# Mutating a minibinder against RecX

The target is the regulatory protein RecX from a Dehalococcoidia bacterium.

Target sequence: MTQDDKAIQKALGRALNLISYRQRTESELRRRLSEKAAPDVVDVAVEQLKERGLIDDAKYAREWSDSRSRRSPRSSRMIVRELVNKGVSPHLAELSVEELDDDDTAHDAASRFAMRLADADYEQFHRRLWGHLQRRGYGAGVSRRVISRLWQQRQKDLTQ

Starting binder: MIEELKKELEIKKKIAEKYKNILTLYLDNPELATKAETQKVAKQYSGVEHEIGEIKRKIKELQ

Structure prediction before any mutation:
């Protein structure tokens, strides 16, 4: 076994241990491996992990976006910002949210929160939901449309 | 309810594939990990496979 082979093995072992705790972006793994390995060793280790599907930023981005839109909805813009902060390329981050409809996800988030507003008049209803949607990164247009729709539905439910 | 279980199942399957890939590398290349690291991943793999089995049973009960 050559010295290069030993260095690559050590980098691979470290990367595999890191990945065993949680999924990681290429950027994070390169940063962590560079603490102890030369750049050419890091390149080889990263390429081997990519070939095995253990580094896959496109998959990382899709799973992040799916998790974010289901469990605690956020706007597409906020999800992209989060992914870029994790080291995912802007292109892959944009692709991961391409099929999200901010109106739909905002409606889901707002519907749940609106259950707490059963006794609110329109001004309180609008103000509370507006703040909730703003904290989740939704724009004014989306927020206005969603709040209007939920208010109309509430009025309809009360008269039926 | 079945759709949520199917989504959870696919997530767990991806996690299981990750652990299987890592474990296979450790077994084929013992120098990549300590015995403790190998045992940890083996336990992680067994744990997620058990969860997959539980999810599959729940789906079968609802069909």

All structures here were computed, and the effects on binding are estimates that have not been tested in an experiment.

## Helix 1 and the adjoining loop

The first design combined K14L, N21H and L32H, and its predicted binding was greatly reduced. In the starting binder, Lys14 grazed target Glu63, Asn21 rested against target Leu54, and Leu32 in the loop covered target Gln9 and Gly13. The variant could not be placed reliably. A polar histidine may cover Gly13 less well than leucine, but any of the three mutations could have been responsible.

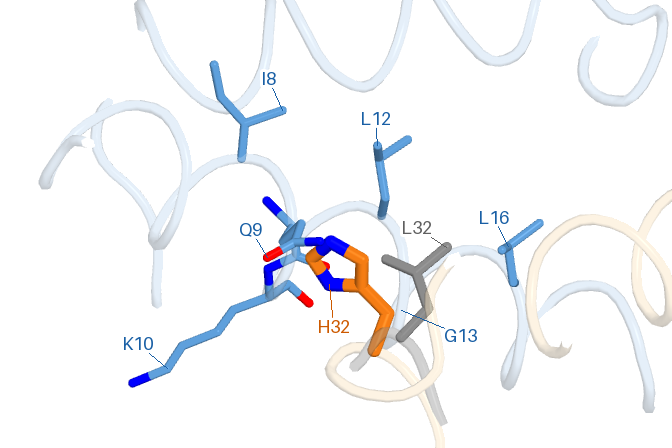
L32H laid onto the parent's pose near target Gln9, Leu12, Gly13 and Leu16, with the old side chain in gray, the new one in orange and target residues in blue. Here and below, any dashes link polar atoms that lie close in one sampled model; the description keeps to bonds found in a majority of the models.

With K7A and K18R, the design was expected to be a stronger binder, and it became the parent. Arg18, in helix 1, kept the lysine's contacts with target Ile19, including a backbone hydrogen bond, and also reached target Arg22. Ala7 gave up a faint contact with target Arg70. Elsewhere, the binder's Lys14 settled against target Glu63 and its Lys40 hydrogen-bonded to target Tyr21, while its Gln44 lost a hydrogen bond to the backbone of target Ser20. Arginine's broader tip may have helped, as may removing a positive charge near Arg70.

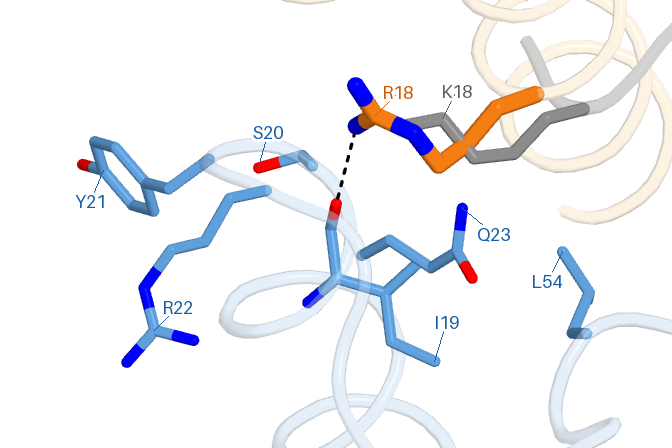
K18R beside target Ile19, Arg22 and Gln23.

Y26E on its own sharply reduced predicted binding. The binder's Tyr26 had lain against target Leu16, whereas glutamate found no lasting partner and the binder adopted a different pose. A charged carboxylate is probably a poor replacement for an aromatic ring on this hydrophobic surface.

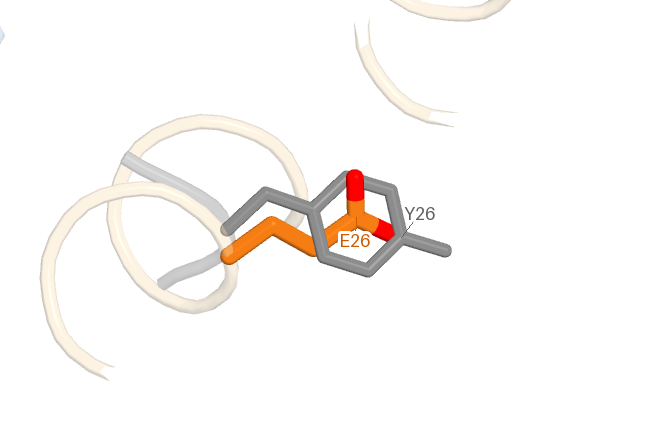
Y26E, with the old binder laid onto the new pose and no target residue close enough to draw.

I11M left predicted binding essentially unchanged, so the parent was kept. Isoleucine and methionine both only brushed target Arg71, and neither offers a charge to pair with it.

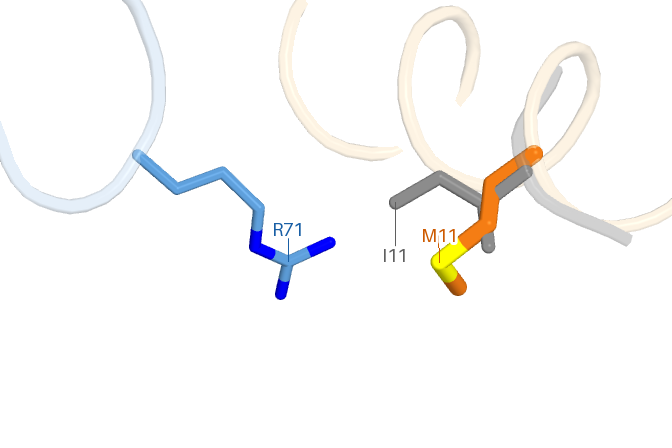
I11M next to target Arg71.

The design carrying Y26W and E37L was expected to be a much weaker binder. It had no dependable pose in which to examine the replacements for Tyr26, against target Leu16, or Glu37, a helix 2 residue just within reach of target Asn17. Tryptophan may have been too bulky, although the effect of Leu37 could not be separated out.

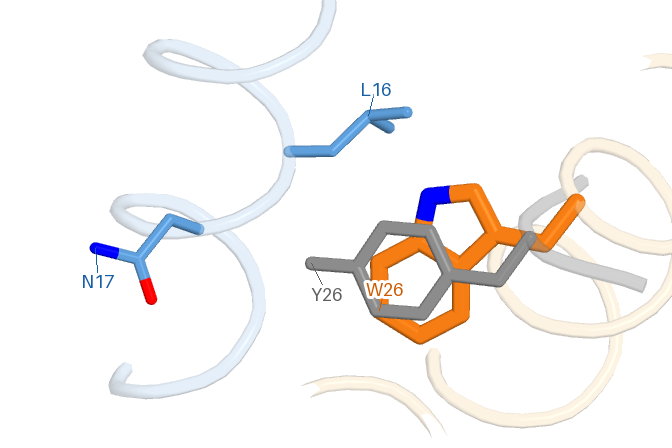
Y26W with target Leu16 and Asn17.

## The rim of the interface

For A7G with E37D, predicted binding was reduced. Gly7 came marginally into contact with target Arg70, and Asp37 skimmed target Asn17 as glutamate had. These contacts did not explain the loss. Both new residues favor helices less than the ones they replaced, which may have mattered.

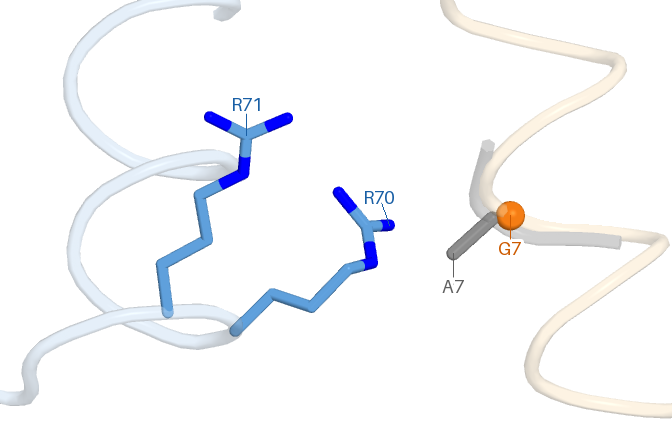
A7G near target Arg70 and Arg71.

Y19I and E31K together gave a large drop in predicted binding. Binder position 19 stayed in light contact with target Ser20. In the loop, Glu31 had hydrogen-bonded to target Gln9, but Lys31 only grazed Gln9 and target Met1, and the pose shifted. Losing a hydrogen-bond acceptor could have contributed, as could losing the ring at position 19.

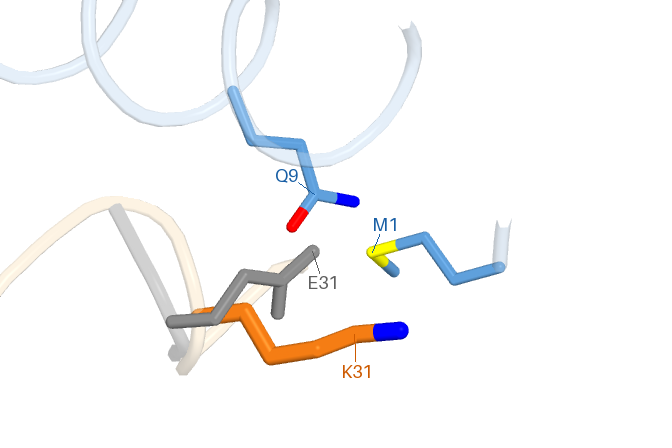
E31K with target Met1 and Gln9.

Pairing N21P with L32N also produced a design expected to bind far more weakly. No reliable complex emerged to preserve the contacts of Asn21 with target Leu54, or of Leu32 with target Gln9 and Gly13. Proline lacks the backbone NH needed within a helix, and asparagine removes hydrophobic surface from the loop, so either was a plausible cause.

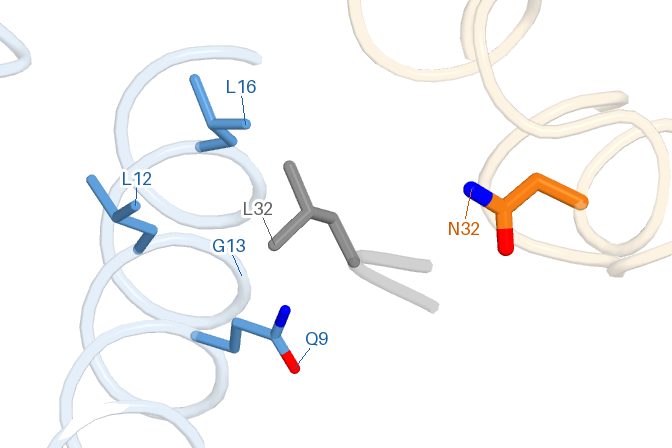
L32N laid onto the parent's pose beside target Gln9, Leu12, Gly13 and Leu16.

## The two helices around target Ile19 and Ser20

After R18E and K43E, predicted binding was much reduced. Arg18 had donated a hydrogen bond to the backbone of target Ile19, which a carboxylate cannot do. The binder took up another pose, with Glu18 lying against target Leu16 and forming a salt bridge with target Arg52. Binder position 43 had no persistent contact before or after, making position 18 the likelier cause. The new salt bridge evidently did not make up for the lost arrangement.

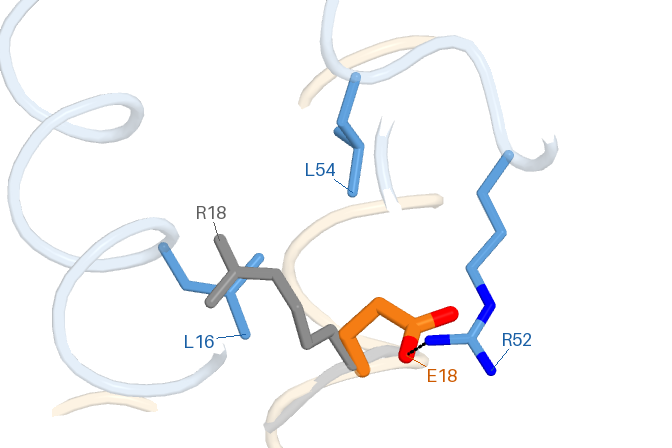
R18E near target Leu16, Arg52 and Leu54, with the old binder laid onto the new pose.

The single mutation K40R improved predicted binding and was carried forward. From helix 2, Lys40 had hydrogen-bonded to target Ser20 and Tyr21. Arg40 kept those bonds, added target Asn17 as a partner and leaned against Tyr21. The charge was the same, so the gain probably came from the flat guanidinium group, which can donate hydrogen bonds in several directions and lie against a ring.

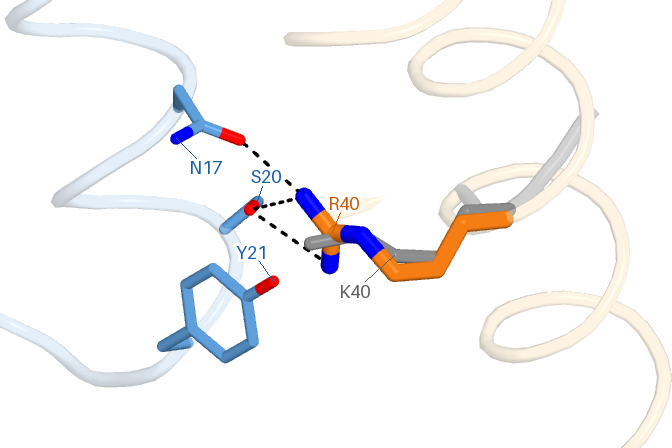
K40R among target Asn17, Ser20 and Tyr21.

## Along helix 1 and its neighbors

A design with I11K and L25P was expected to be a far weaker binder. The parent's Leu25 sat against target Leu16 and Arg52, and its Ile11 lay at the edge of target Arg71. The variant yielded no trustworthy pose. Proline could have distorted helix 1, while Lys11 would have brought a like charge toward Arg71.

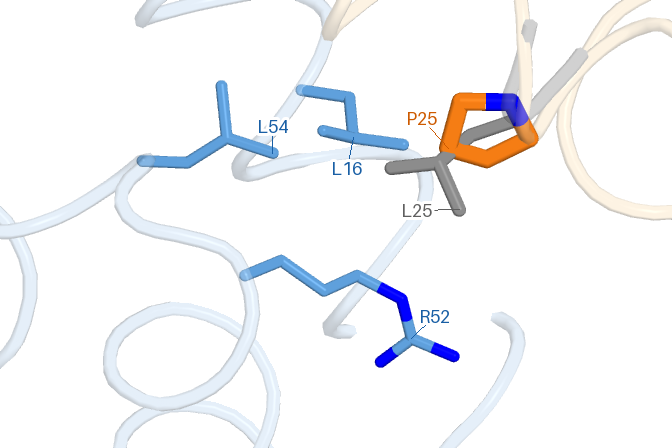
L25P laid onto the parent's pose by target Leu16, Arg52 and Leu54.

E8D plus E31Q made no appreciable difference to predicted binding, and neither was kept. Asp8 picked up only a glancing contact with target Arg71. Gln31 preserved the glutamate's hydrogen bond and packing with target Gln9, suggesting that this loop position did not need a negative charge.

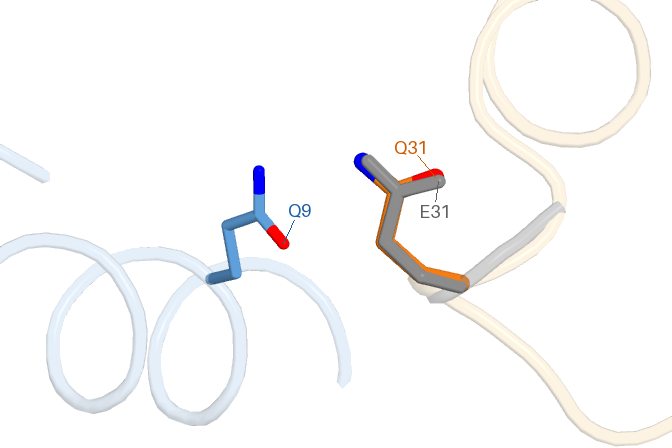
E31Q beside target Gln9.

Predicted binding fell steeply with R18Y and E37I. Tyr18 hydrogen-bonded to the backbones of target Ile19 and Gln23 but no longer lay against target Arg22, while Ile37 remained at the fringe of target Asn17. The binder's Tyr26 gained a hydrogen bond to the backbone of target Leu16. However, its Lys14 lost a salt bridge with target Glu63, and its Arg40 lost the hydrogen bond to target Tyr21. The gains apparently did not offset these losses, though neither mutation was tested alone.

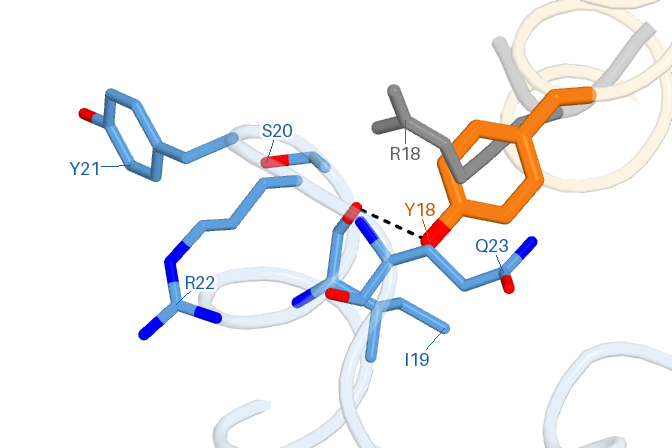
R18Y with target Ile19, Arg22 and Gln23.

Introduced alone, L25P gave a design expected to be a much weaker binder. Again the complex could not be modeled with confidence, so proline was enough to cause a large loss without I11K. It probably both disturbed the helix and removed the leucine's cover over target Leu16 and Arg52.

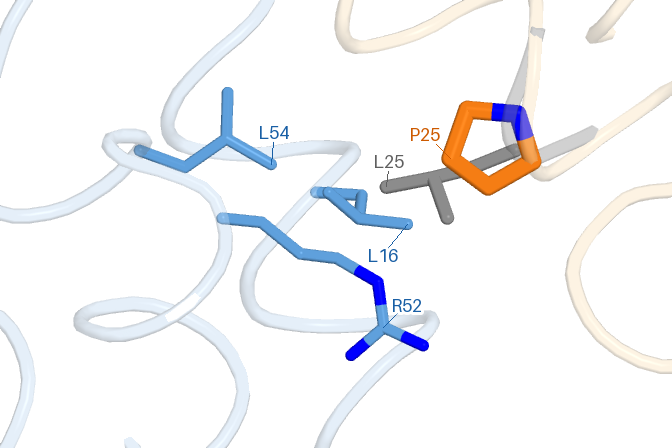
L25P alone, laid onto the parent's pose near target Leu16, Arg52 and Leu54.

The combination of M1G, I11E and N21T improved predicted binding and became the parent. Glu11 formed a salt bridge with target Arg71, which isoleucine had only brushed. Thr21 stayed against target Leu54, though without the hydrogen bond that Asn21 had by then made to the backbone of target Arg52. Binder position 1 stayed clear of the target, and the binder's Gln44 regained its bond to the backbone of target Ser20. The salt bridge was an appealing explanation, but no design isolated it.

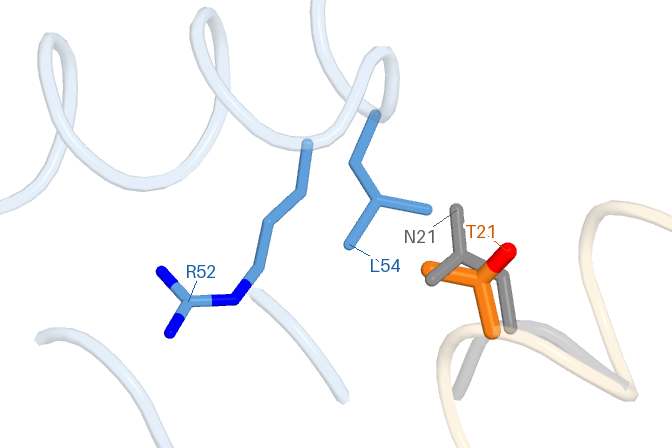
N21T next to target Arg52 and Leu54.

T21N and R40K restored two starting residues, and predicted binding was greatly reduced. Asn21 still met target Leu54, now joined by the binder's Leu25, but Lys40 retained only the hydrogen bond to target Tyr21. The binder also lost Ala7's contact with target Arg70, Lys14's salt bridge with target Glu63 and Gln44's bond to target Ser20. This agreed with the earlier benefit of Arg40, although T21N may have contributed too.

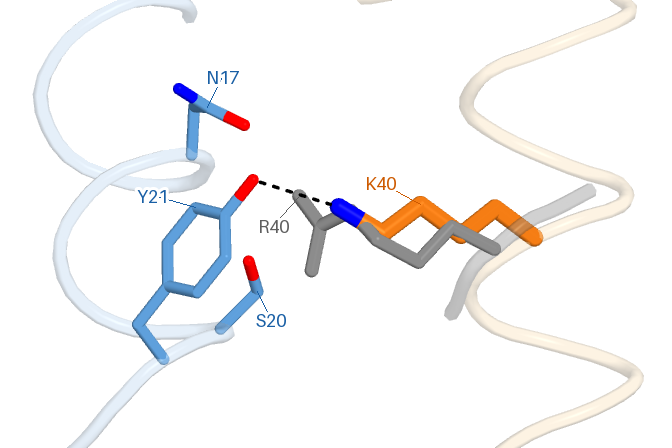
R40K with target Asn17, Ser20 and Tyr21.

## The full interface

The best design carried M1G, K7A, I11E, K18R, N21T and K40R. It had a confidently modeled interface and was expected to be a much stronger binder than the starting sequence.

Final binder: GIEELKAELEEKKKIAERYKTILTLYLDNPELATKAETQRVAKQYSGVEHEIGEIKRKIKELQ

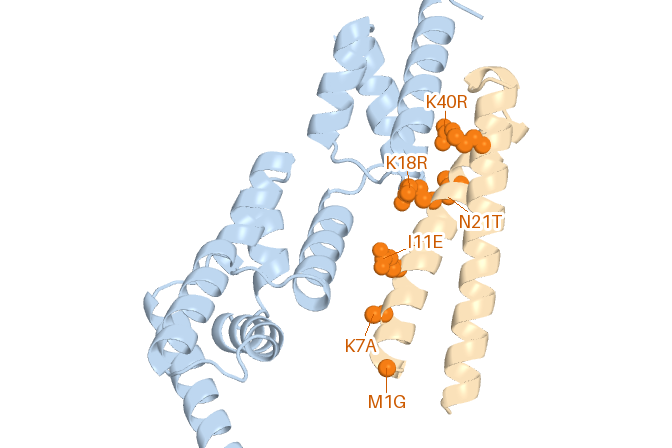
The final complex, with the target in pale blue, the binder in pale orange and the side chains that differ from the start as orange spheres.

For this target, the predictions favor hydrophobic cover over Leu16 and its neighbors. The binder's Ile22, Leu25, Tyr26 and Leu32 supplied it, although Ile22 was never varied, and its Thr21 lay against target Leu54.

Beside that patch, they favor long hydrogen-bond donors. The clearest case was arginine at binder position 40, facing target Asn17, Ser20 and Tyr21, with the binder's Gln44 reaching the Ser20 backbone. Arginine at position 18, facing the backbone of target Ile19, was supported only in combination with other mutations. The same was true of the complementary charges on helix 1, where Glu11 paired with target Arg71 and Lys14 with target Glu63. Binder position 31 appeared to accept glutamate or glutamine.

The predictions argue most directly against proline at binder position 25 and glutamate at 26. Designs with glutamate or tyrosine at 18, proline at 21, tryptophan at 26, lysine at 31 or a polar residue at 32 also fared much worse, but each contained other mutations, so those warnings are less certain.